User: How does an antibody grip a surface where greasy side chains lie among charges, amides and exposed backbone, whose polar groups need new partners once water is displaced? The target is the protein component of ribonuclease P from Bacteroidota.

Target: MSVLKYTFPKEERLKSRKKLQELFSSGKRIYAGPLKLLYVSEPAQAGFVKCGVGANGRYFKKAVDRNRIKRLLREAYRLQQHSLKEHALKQSTNLSVFLLFTGKELPDYGSIYESVEIALQKLLKQLNEVAV

Starting antibody Fv: VH: QVQLVQSGAEVKKPGASVKVSCKASGYTFNKGMINWMRQAPGQGLEWMGWIHLGFRKTTYADKFQGRVTFTLDTSISTAYMELSRLRSDDTAVYYCARRDFDLGGNAKAYWGQGTLVTVSS VL: DVVMTQSPLSLPVTLGQPASISCRSSQSLVNIFGLNYLHWYLQKPGQSPQLLIYLASYRYSGVPDRFSGSGSGTDFTLKISRVEAEDVGVYYCMQNLQNPVTFGQGTKLEIK

The two are predicted to dock like this:
Amino acid sequence: MSVLKYTFPKEERLKSRKKLQELFSSGKRIYAGPLKLLYVSEPAQAGFVKCGVGANGRYFKKAVDRNRIKRLLREAYRLQQHSLKEHALKQSTNLSVFLLFTGKELPDYGSIYESVEIALQKLLKQLNEVAV
Amino acid sequence: QVQLVQSGAEVKKPGASVKVSCKASGYTFNKGMINWMRQAPGQGLEWMGWIHLGFRKTTYADKFQGRVTFTLDTSISTAYMELSRLRSDDTAVYYCARRDFDLGGNAKAYWGQGTLVTVSS
Amino acid sequence: DVVMTQSPLSLPVTLGQPASISCRSSQSLVNIFGLNYLHWYLQKPGQSPQLLIYLASYRYSGVPDRFSGSGSGTDFTLKISRVEAEDVGVYYCMQNLQNPVTFGQGTKLEIK
Repeated sequence: MSVLKYTFPKEERLKSRKKLQELFSSGKRIYAGPLKLLYVSEPAQAGFVKCGVGANGRYFKKAVDRNRIKRLLREAYRLQQHSLKEHALKQSTNLSVFLLFTGKELPDYGSIYESVEIALQKLLKQLNEVAV
Repeated sequence: QVQLVQSGAEVKKPGASVKVSCKASGYTFNKGMINWMRQAPGQGLEWMGWIHLGFRKTTYADKFQGRVTFTLDTSISTAYMELSRLRSDDTAVYYCARRDFDLGGNAKAYWGQGTLVTVSS
Repeated sequence: DVVMTQSPLSLPVTLGQPASISCRSSQSLVNIFGLNYLHWYLQKPGQSPQLLIYLASYRYSGVPDRFSGSGSGTDFTLKISRVEAEDVGVYYCMQNLQNPVTFGQGTKLEIK
């Protein structure tokens, strides 16, 4: 029985400036079409996931366009987050994740949903392929 | 079927060291976390720390910092806890434990059978 | 450190009667997903602890439905609707939200 909800409250959103700097300087990267996923991981007894979203300001000058892209990313993540949260809890891992849209044209939700699905599947595969 | 099998009981003198083994079977030994606990006779449970199998990192409870070391031998799927400078109040049953919270309804929690360490002169 | 306080510490119960054990933590045990990192264990005489309830209210596989957990934040309760002879032992609550992991003092359940 799943104990996880389909909510994405503010506490689960990655907003720490220091953690964002770490992600963009040295985080691992996964690509899925126009979507770039960055992440870092560390051990923790009670694992969690924090996820941030963004759009490339170079290609989207209007705030309304960037905010639309962010909203699509959050909604797509909210509906697909459970396997990642289960990994974090099961494997005692804290994950910091950032979803960056790098395409040049406004996406529709269907394409964002697919890109997020692929990115999260690739992430879970990498997280499960820990070499020892 | 996952099992954690610990080494046998030991009797030690004050000042000695003890190394308790915890062998995992039926489980991939490169993910998750092993916790170590102890229980003095007639008393409750006390956490000593954990080792993360994937990150190969340890955390020790402050009380044991400097006296306890957790190590792994992945080739035989075995974790070790070594406690040095033993005192009579270290007499306890020592446990290794794993949890695997499968939130889809297959949650698993495993404890070793315990290892009695007696410290007496 | 998160202090875990159980009551009662000794619990004599007549077979077939209900039992209730309280656990209070000095800090909230709720994680960022809204899950309570409070777990209940039973240690039967001569055995290792065994998990009964995880995340405050979820029964571990194979645990009879006469066991239930409730509570949130800092106040938690384990209930046994009808005590059986096999329920004898020491019950511990445990939190693993924050290091160090801490246990309650234990509640010894005995049949009168």

Reply: It must balance burying hydrocarbon against satisfying those polar groups. Every structure and binding effect here is a computed estimate, presumably reasonable but not measured. HC and LC mark the antibody's heavy and light chain residues, numbered sequentially along each chain; all other residues are the target's.

User: Is binding gained or reduced with LC Phe33→Tyr?

Reply: Gained, by prediction, so this variant becomes the best design so far. Either ring lies against target Leu4, Glu12, Phe48, Lys85 and Leu89, but tyrosine also hydrogen bonds to the Val49 backbone. Its hydroxyl probably satisfies a polar group at the edge of this largely greasy pocket.

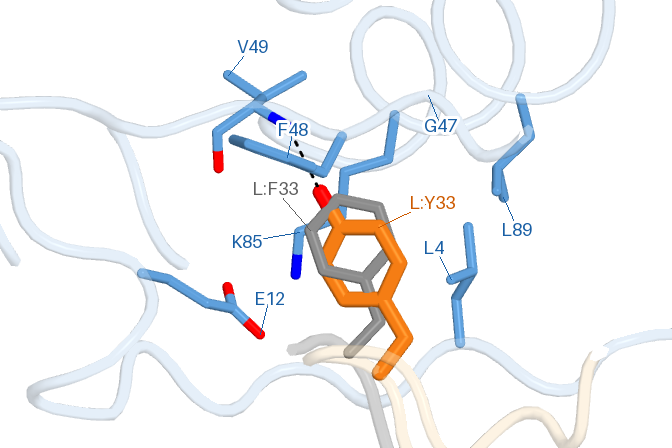
LC Phe33→Tyr near target Leu4, Phe48 and Val49, with the old side chain gray, the new one orange and target residues blue. Each close-up shows one of several predicted models, with close polar atoms joined by dashes; the text follows the consensus of the predictions, so the two can differ.

User: Is the effect of HC Phe101→Asp with LC Tyr58→Val on affinity positive, negative, or null?

Reply: Negative, as modelled. HC Phe101 grazes Leu89 and Lys90, and LC Tyr58 rests on Val3, whereas neither replacement keeps a lasting contact. Losing aromatic cover may be the cost, though either change could be responsible.

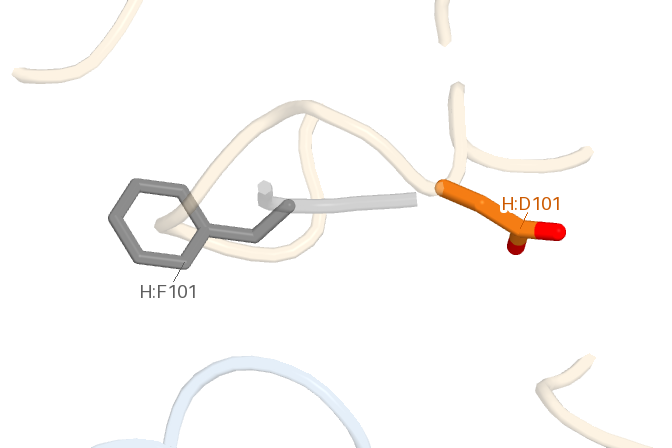
HC Phe101→Asp, with the old binder laid onto the new pose and no target residue near enough to draw.

User: State whether LC Tyr33→Phe with LC Leu35→Ile is favourable or unfavourable for binding.

Reply: Strongly unfavourable, in the prediction. The pair removes the hydroxyl bonded to Val49 and reshapes the side chain against Val3, and no reliable placement on the target emerges. The starting design tolerates LC Phe33, so isoleucine's branching near the backbone may contribute.

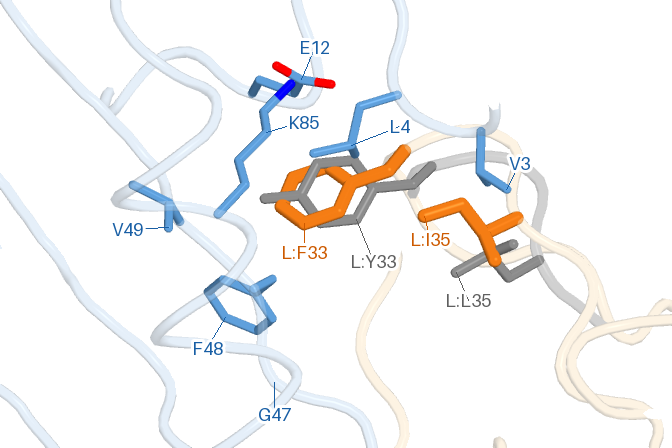
LC Tyr33→Phe and LC Leu35→Ile near target Val3, Phe48 and Val49.

User: I need a binder at least as good as the best design so far. Does HC Phe101→Leu with LC Tyr33→Val clear that bar?

Reply: No, it is predicted to fall far short. The complex is too uncertain to show new contacts. Valine lacks both the ring that meets Phe48 and the hydroxyl that reaches Val49, a plausible cause, although the HC replacement may share the blame.

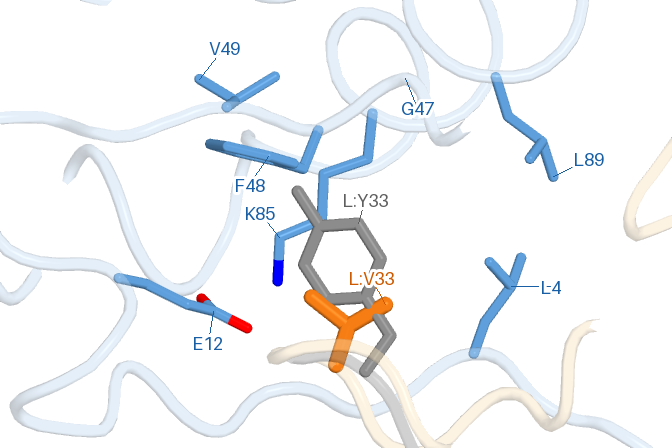
LC Tyr33→Val near target Leu4, Phe48 and Val49.

User: Does LC Asn99→Asp strengthen or weaken binding?

Reply: It is expected to strengthen it, and it is carried forward. Both side chains only brush Gln45, while LC Val101 now settles against that residue. The added negative charge might suit this basic target, but the contacts offer little explanation.

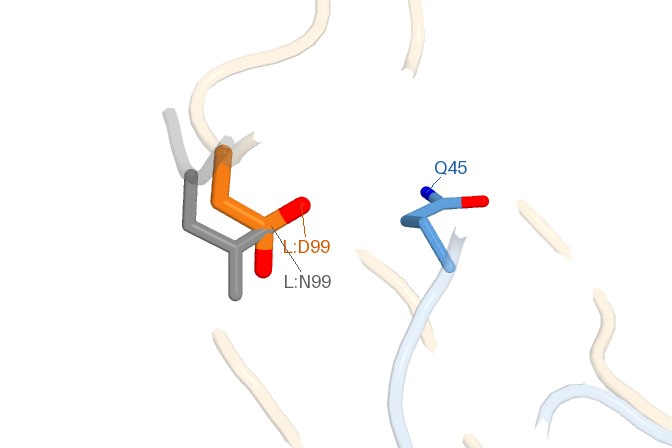
LC Asn99→Asp beside target Gln45.

User: Is the effect of HC Gly104→Leu positive, negative, or null?

Reply: About null, as computed, so glycine stays. Glycine skims Met1 and Glu86, while leucine leans on Met1 and Ser2. Chain ends are often mobile, so covering this one may earn little.

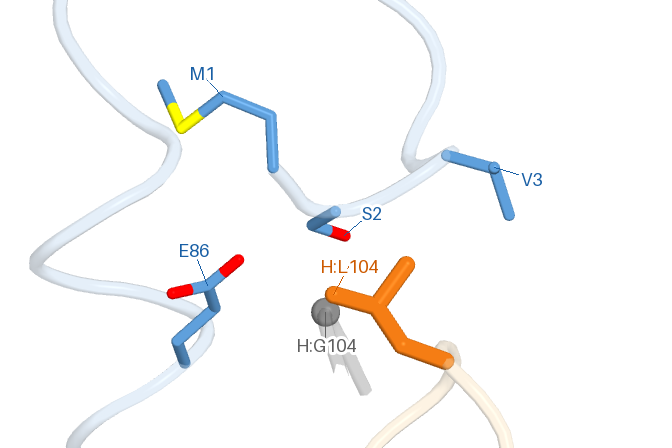
HC Gly104→Leu near target Met1, Ser2 and Glu86.

User: Is HC Leu103→Trp favourable or unfavourable?

Reply: Neither; it looks neutral in the prediction and is not kept. Tryptophan retains leucine's contacts with Val3, Leu4 and Leu89 and adds Lys85 and Glu86, but LC Tyr33 loses touch with Leu89. The larger ring may simply trade one contact for another.

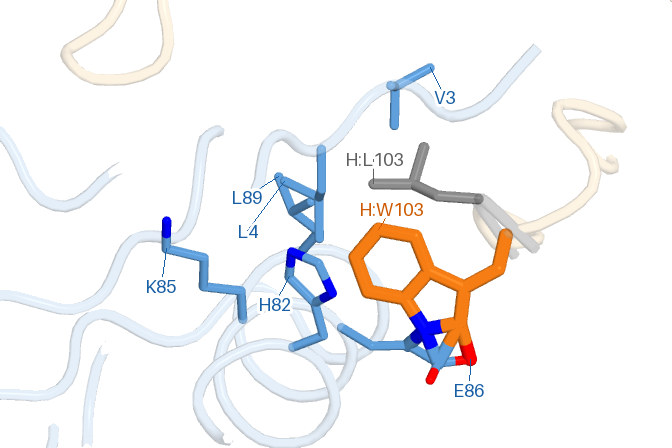
HC Leu103→Trp near target Val3, Lys85, Glu86 and Leu89.

User: Does HC Gly32→Gln with HC Phe101→Leu at least equal the best design so far?

Reply: No, its predicted binding falls short. The backbone of HC Gly32 hydrogen bonds to Gln91; in the variant that bond disappears, HC Lys31 also leaves Gln91, and HC Leu101 loses phenylalanine's light touch on Lys90. Glycine may let its loop approach closely, but the two effects cannot be separated.

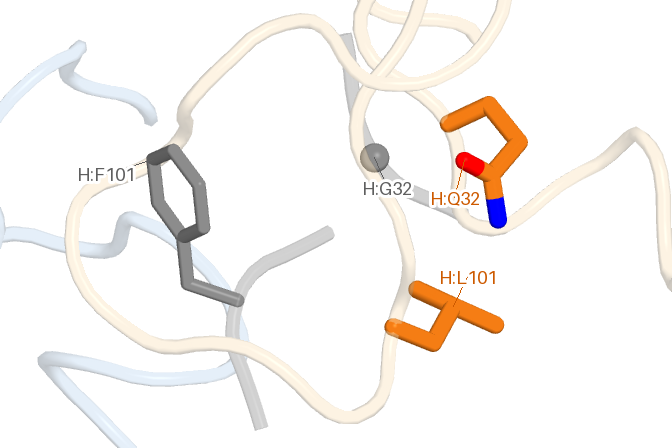
HC Gly32→Gln and HC Phe101→Leu, with the old binder laid onto the new pose and no target residue within drawing range.

User: Is binding gained or reduced with HC Arg99→Gly plus HC Asp100→Asn?

Reply: Neither; modelled binding is about unchanged, and the pair is set aside. The old residues' contacts, faint with Gln45 and closer with Lys90, vanish. HC Asn106 and HC Lys108 gain hydrogen bonds to Gln45, which may compensate. The HC Gly32 bond to Gln91 goes too, so it seems dispensable.

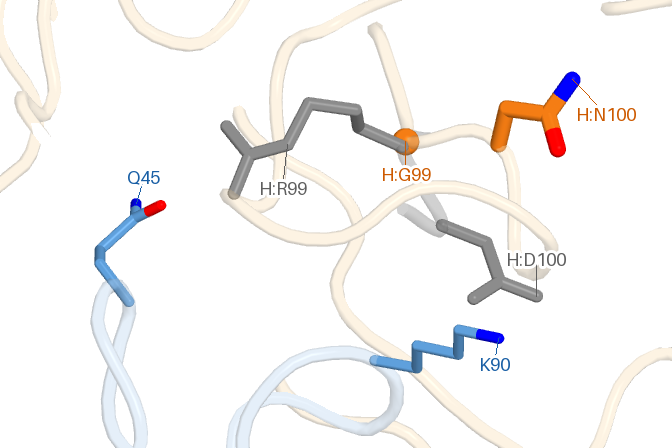
HC Arg99→Gly and HC Asp100→Asn near target Gln45 and Lys90.

User: What is the effect on affinity of HC Gly104→Leu with HC Lys108→Phe?

Reply: Positive, by prediction, making this the best design so far. Leucine now lies against Met1, Leu89 and Lys90, and phenylalanine just reaches Gln45, where lysine has no stable contact. HC Arg99 also gains a bond to the Leu89 backbone. Since the leucine alone is neutral, HC Phe108 appears to matter, perhaps by steering the loop toward the target helix.

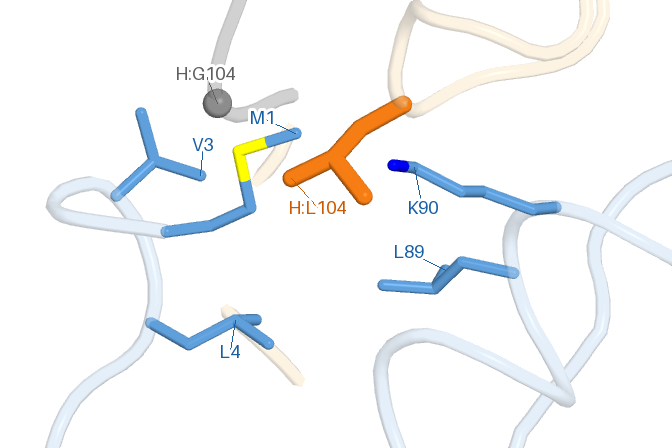
HC Gly104→Leu near target Met1, Leu89 and Lys90, with the old binder laid onto the new pose.

User: State whether LC Ile32→Leu is favourable or unfavourable.

Reply: Unfavourable, as modelled. Both isomers touch Phe48, but leucine meets Glu11 instead of Glu12. They are similarly greasy, so isoleucine's shape presumably fits better.

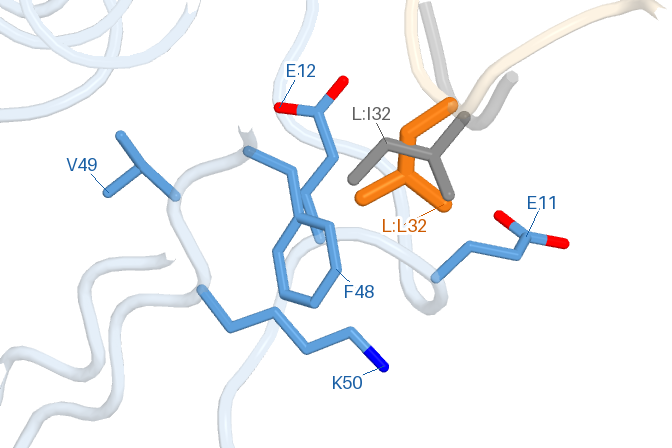
LC Ile32→Leu near target Glu11, Glu12 and Phe48.

User: Is HC Phe101→Ile with LC Leu97→Phe at least as good as the best design so far?

Reply: No, it is computed to bind less well. Before and after, the HC position only grazes Lys90 and the LC position Ala46. The harm may be indirect: HC Arg99 swaps its bond to the Leu89 backbone for one to Gln91, and HC Leu104 leaves Met1.

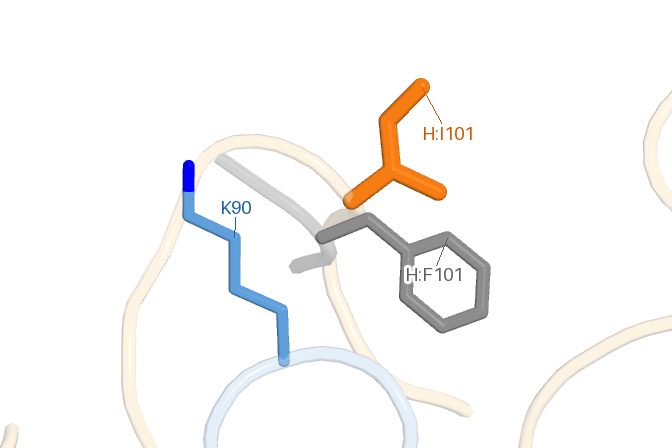
HC Phe101→Ile beside target Lys90.

User: Does binding rise or fall with HC Arg99→Gly alone?

Reply: Neither; the prediction is about level, so the variant is not adopted. Arginine lies along Lys90 and bonds to the backbones of Leu89 and Lys90. Glycine does none of this, but HC Gly105 forms a backbone-to-backbone hydrogen bond with Leu89, and HC His52 bonds to the Ser92 backbone, plausibly making up the loss.

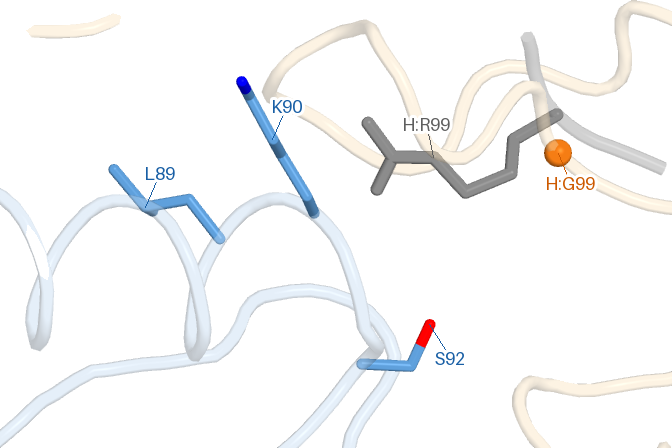
HC Arg99→Gly near target Leu89, Lys90 and Ser92.

User: Is the effect of HC Asn35→Gly positive, negative, or null?

Reply: Negative, by a large predicted margin. Asparagine hydrogen bonds to Gln45, and glycine has no side chain to do so. HC Asn106 also loses its bond to the Gln45 backbone. Leaving an enclosed glutamine short of partners is probably expensive.

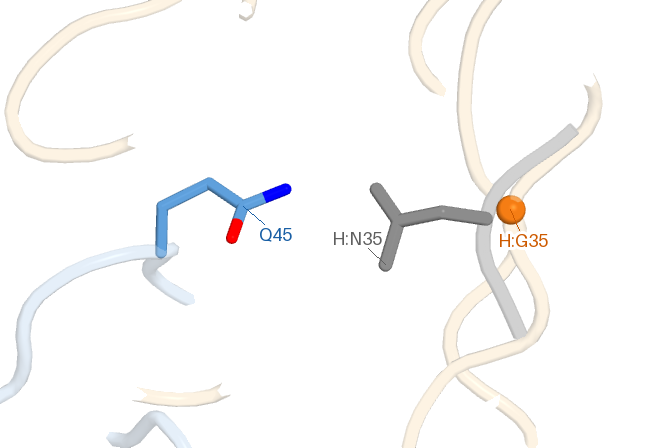
HC Asn35→Gly beside target Gln45.

User: Is HC Asn35→Tyr with HC Asn106→Leu favourable or unfavourable?

Reply: Highly unfavourable, as computed. Both asparagines hydrogen bond to Gln45, whereas tyrosine merely skims Gln45 and Ser92, and leucine rests on Ala46. HC Met33 and HC Trp50 also come away from Gln45, and a new bond to it from LC Asp99 does not rescue the variant. Bulk seems a poor substitute for well-placed amides.

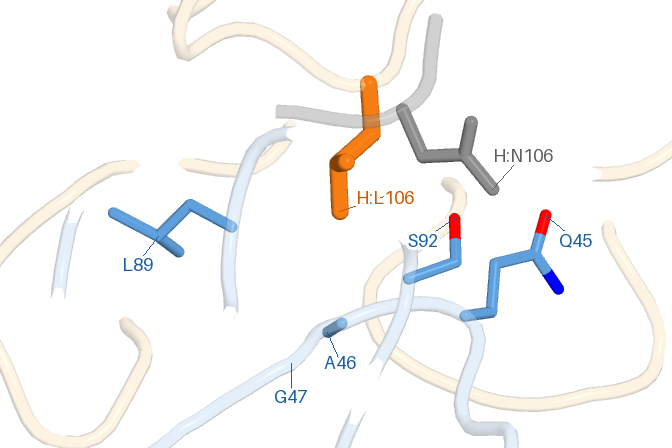
HC Asn106→Leu near target Gln45, Ala46 and Ser92.

User: I need to match the best design so far. Does HC Arg99→Ala with LC Tyr37→Phe clear that bar?

Reply: Yes, it is predicted to surpass it, and both replacements are kept. Alanine gives up arginine's bonds, while HC Gly105 bonds to the Leu89 backbone. LC Phe37 keeps tyrosine's contact with Ala46 and adds Leu89, a greasy neighbour that may prefer a ring without a hydroxyl. The neutral HC Arg99→Gly variant rearranges similarly, which hints that the LC change helps, but neither replacement is tested alone.

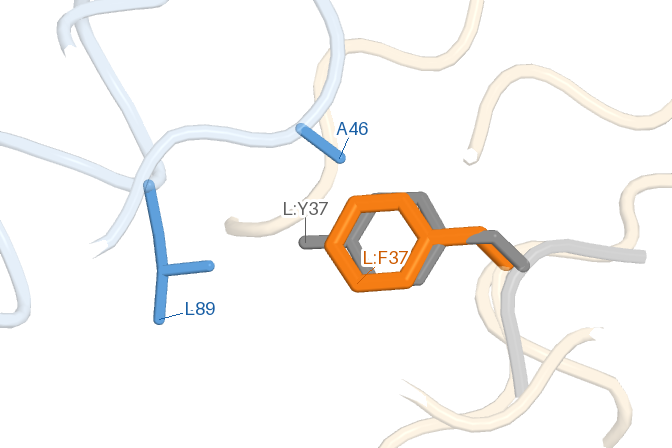
LC Tyr37→Phe near target Ala46 and Leu89.

User: Is binding gained or reduced with HC Met33→Asn plus LC Leu35→Met?

Reply: Neither; expected binding is much the same, and the pair is not kept. HC Met33 spreads over Pro43, Ala44, Gln45 and Ser92. Asparagine instead hydrogen bonds to Ser92, while HC Trp50 picks up Ala44 and Ser92, apparently an even exchange. LC Met35 covers Val3 and Leu89 just as leucine does.

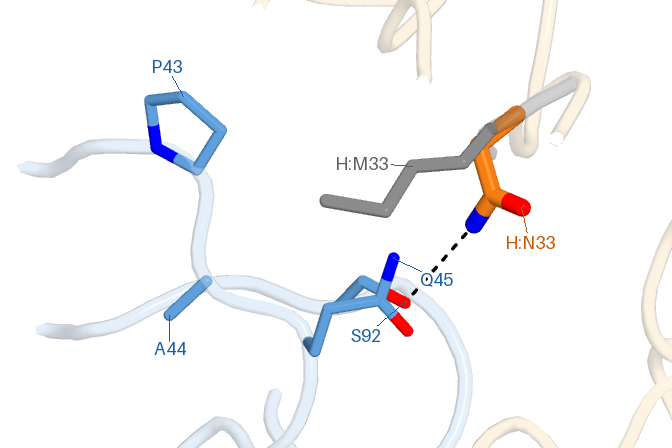
HC Met33→Asn near target Pro43, Ala44, Gln45 and Ser92.

User: Which design ranks highest overall?

Reply: The one carrying HC Arg99→Ala, HC Gly104→Leu, HC Lys108→Phe, LC Phe33→Tyr, LC Tyr37→Phe and LC Asn99→Asp. It is predicted to bind far better than the start, with a confidently modelled interface.

Its sequence: VH: QVQLVQSGAEVKKPGASVKVSCKASGYTFNKGMINWMRQAPGQGLEWMGWIHLGFRKTTYADKFQGRVTFTLDTSISTAYMELSRLRSDDTAVYYCARADFDLLGNAFAYWGQGTLVTVSS VL: DVVMTQSPLSLPVTLGQPASISCRSSQSLVNIYGLNFLHWYLQKPGQSPQLLIYLASYRYSGVPDRFSGSGSGTDFTLKISRVEAEDVGVYYCMQNLQDPVTFGQGTKLEIK

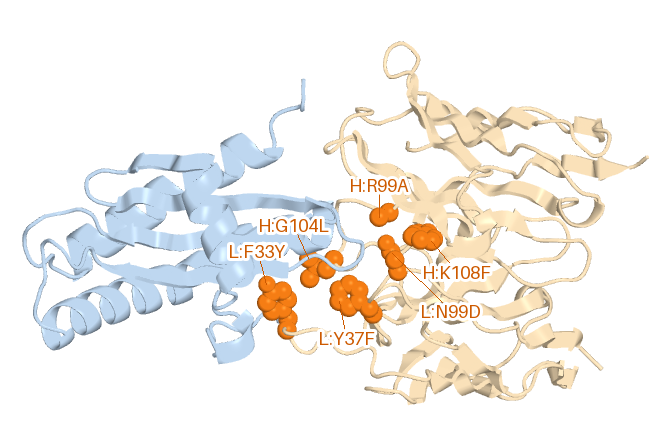
The whole final complex, with the target pale blue, the binder pale orange and side chains that differ from the start as orange spheres.

User: What does this target want from a binder?

Reply: The predictions favour compact hydrogen-bonding partners for target Gln45, most clearly HC Asn35, with HC Asn106 alongside. They also favour LC Tyr33, whose ring meets Leu4 and Phe48 while its hydroxyl reaches the Val49 backbone. Around Val3 and Leu89, the preferred design offers nonpolar side chains: LC Leu35, LC Phe37 (gaining together with HC Ala99) and HC Leu104 (together with HC Phe108). HC Trp50, HC His52 and HC Phe55 cover Pro43, though no variant tests them, and aspartate is preferred to asparagine at LC position 99.

The predictions argue against stripping the amides around Gln45, removing LC Tyr33 or turning LC Ile32 into leucine. Every variant replacing HC Phe101 also fares worse, though always with a second change. Extra contact alone, as with HC Trp103, brings no expected gain.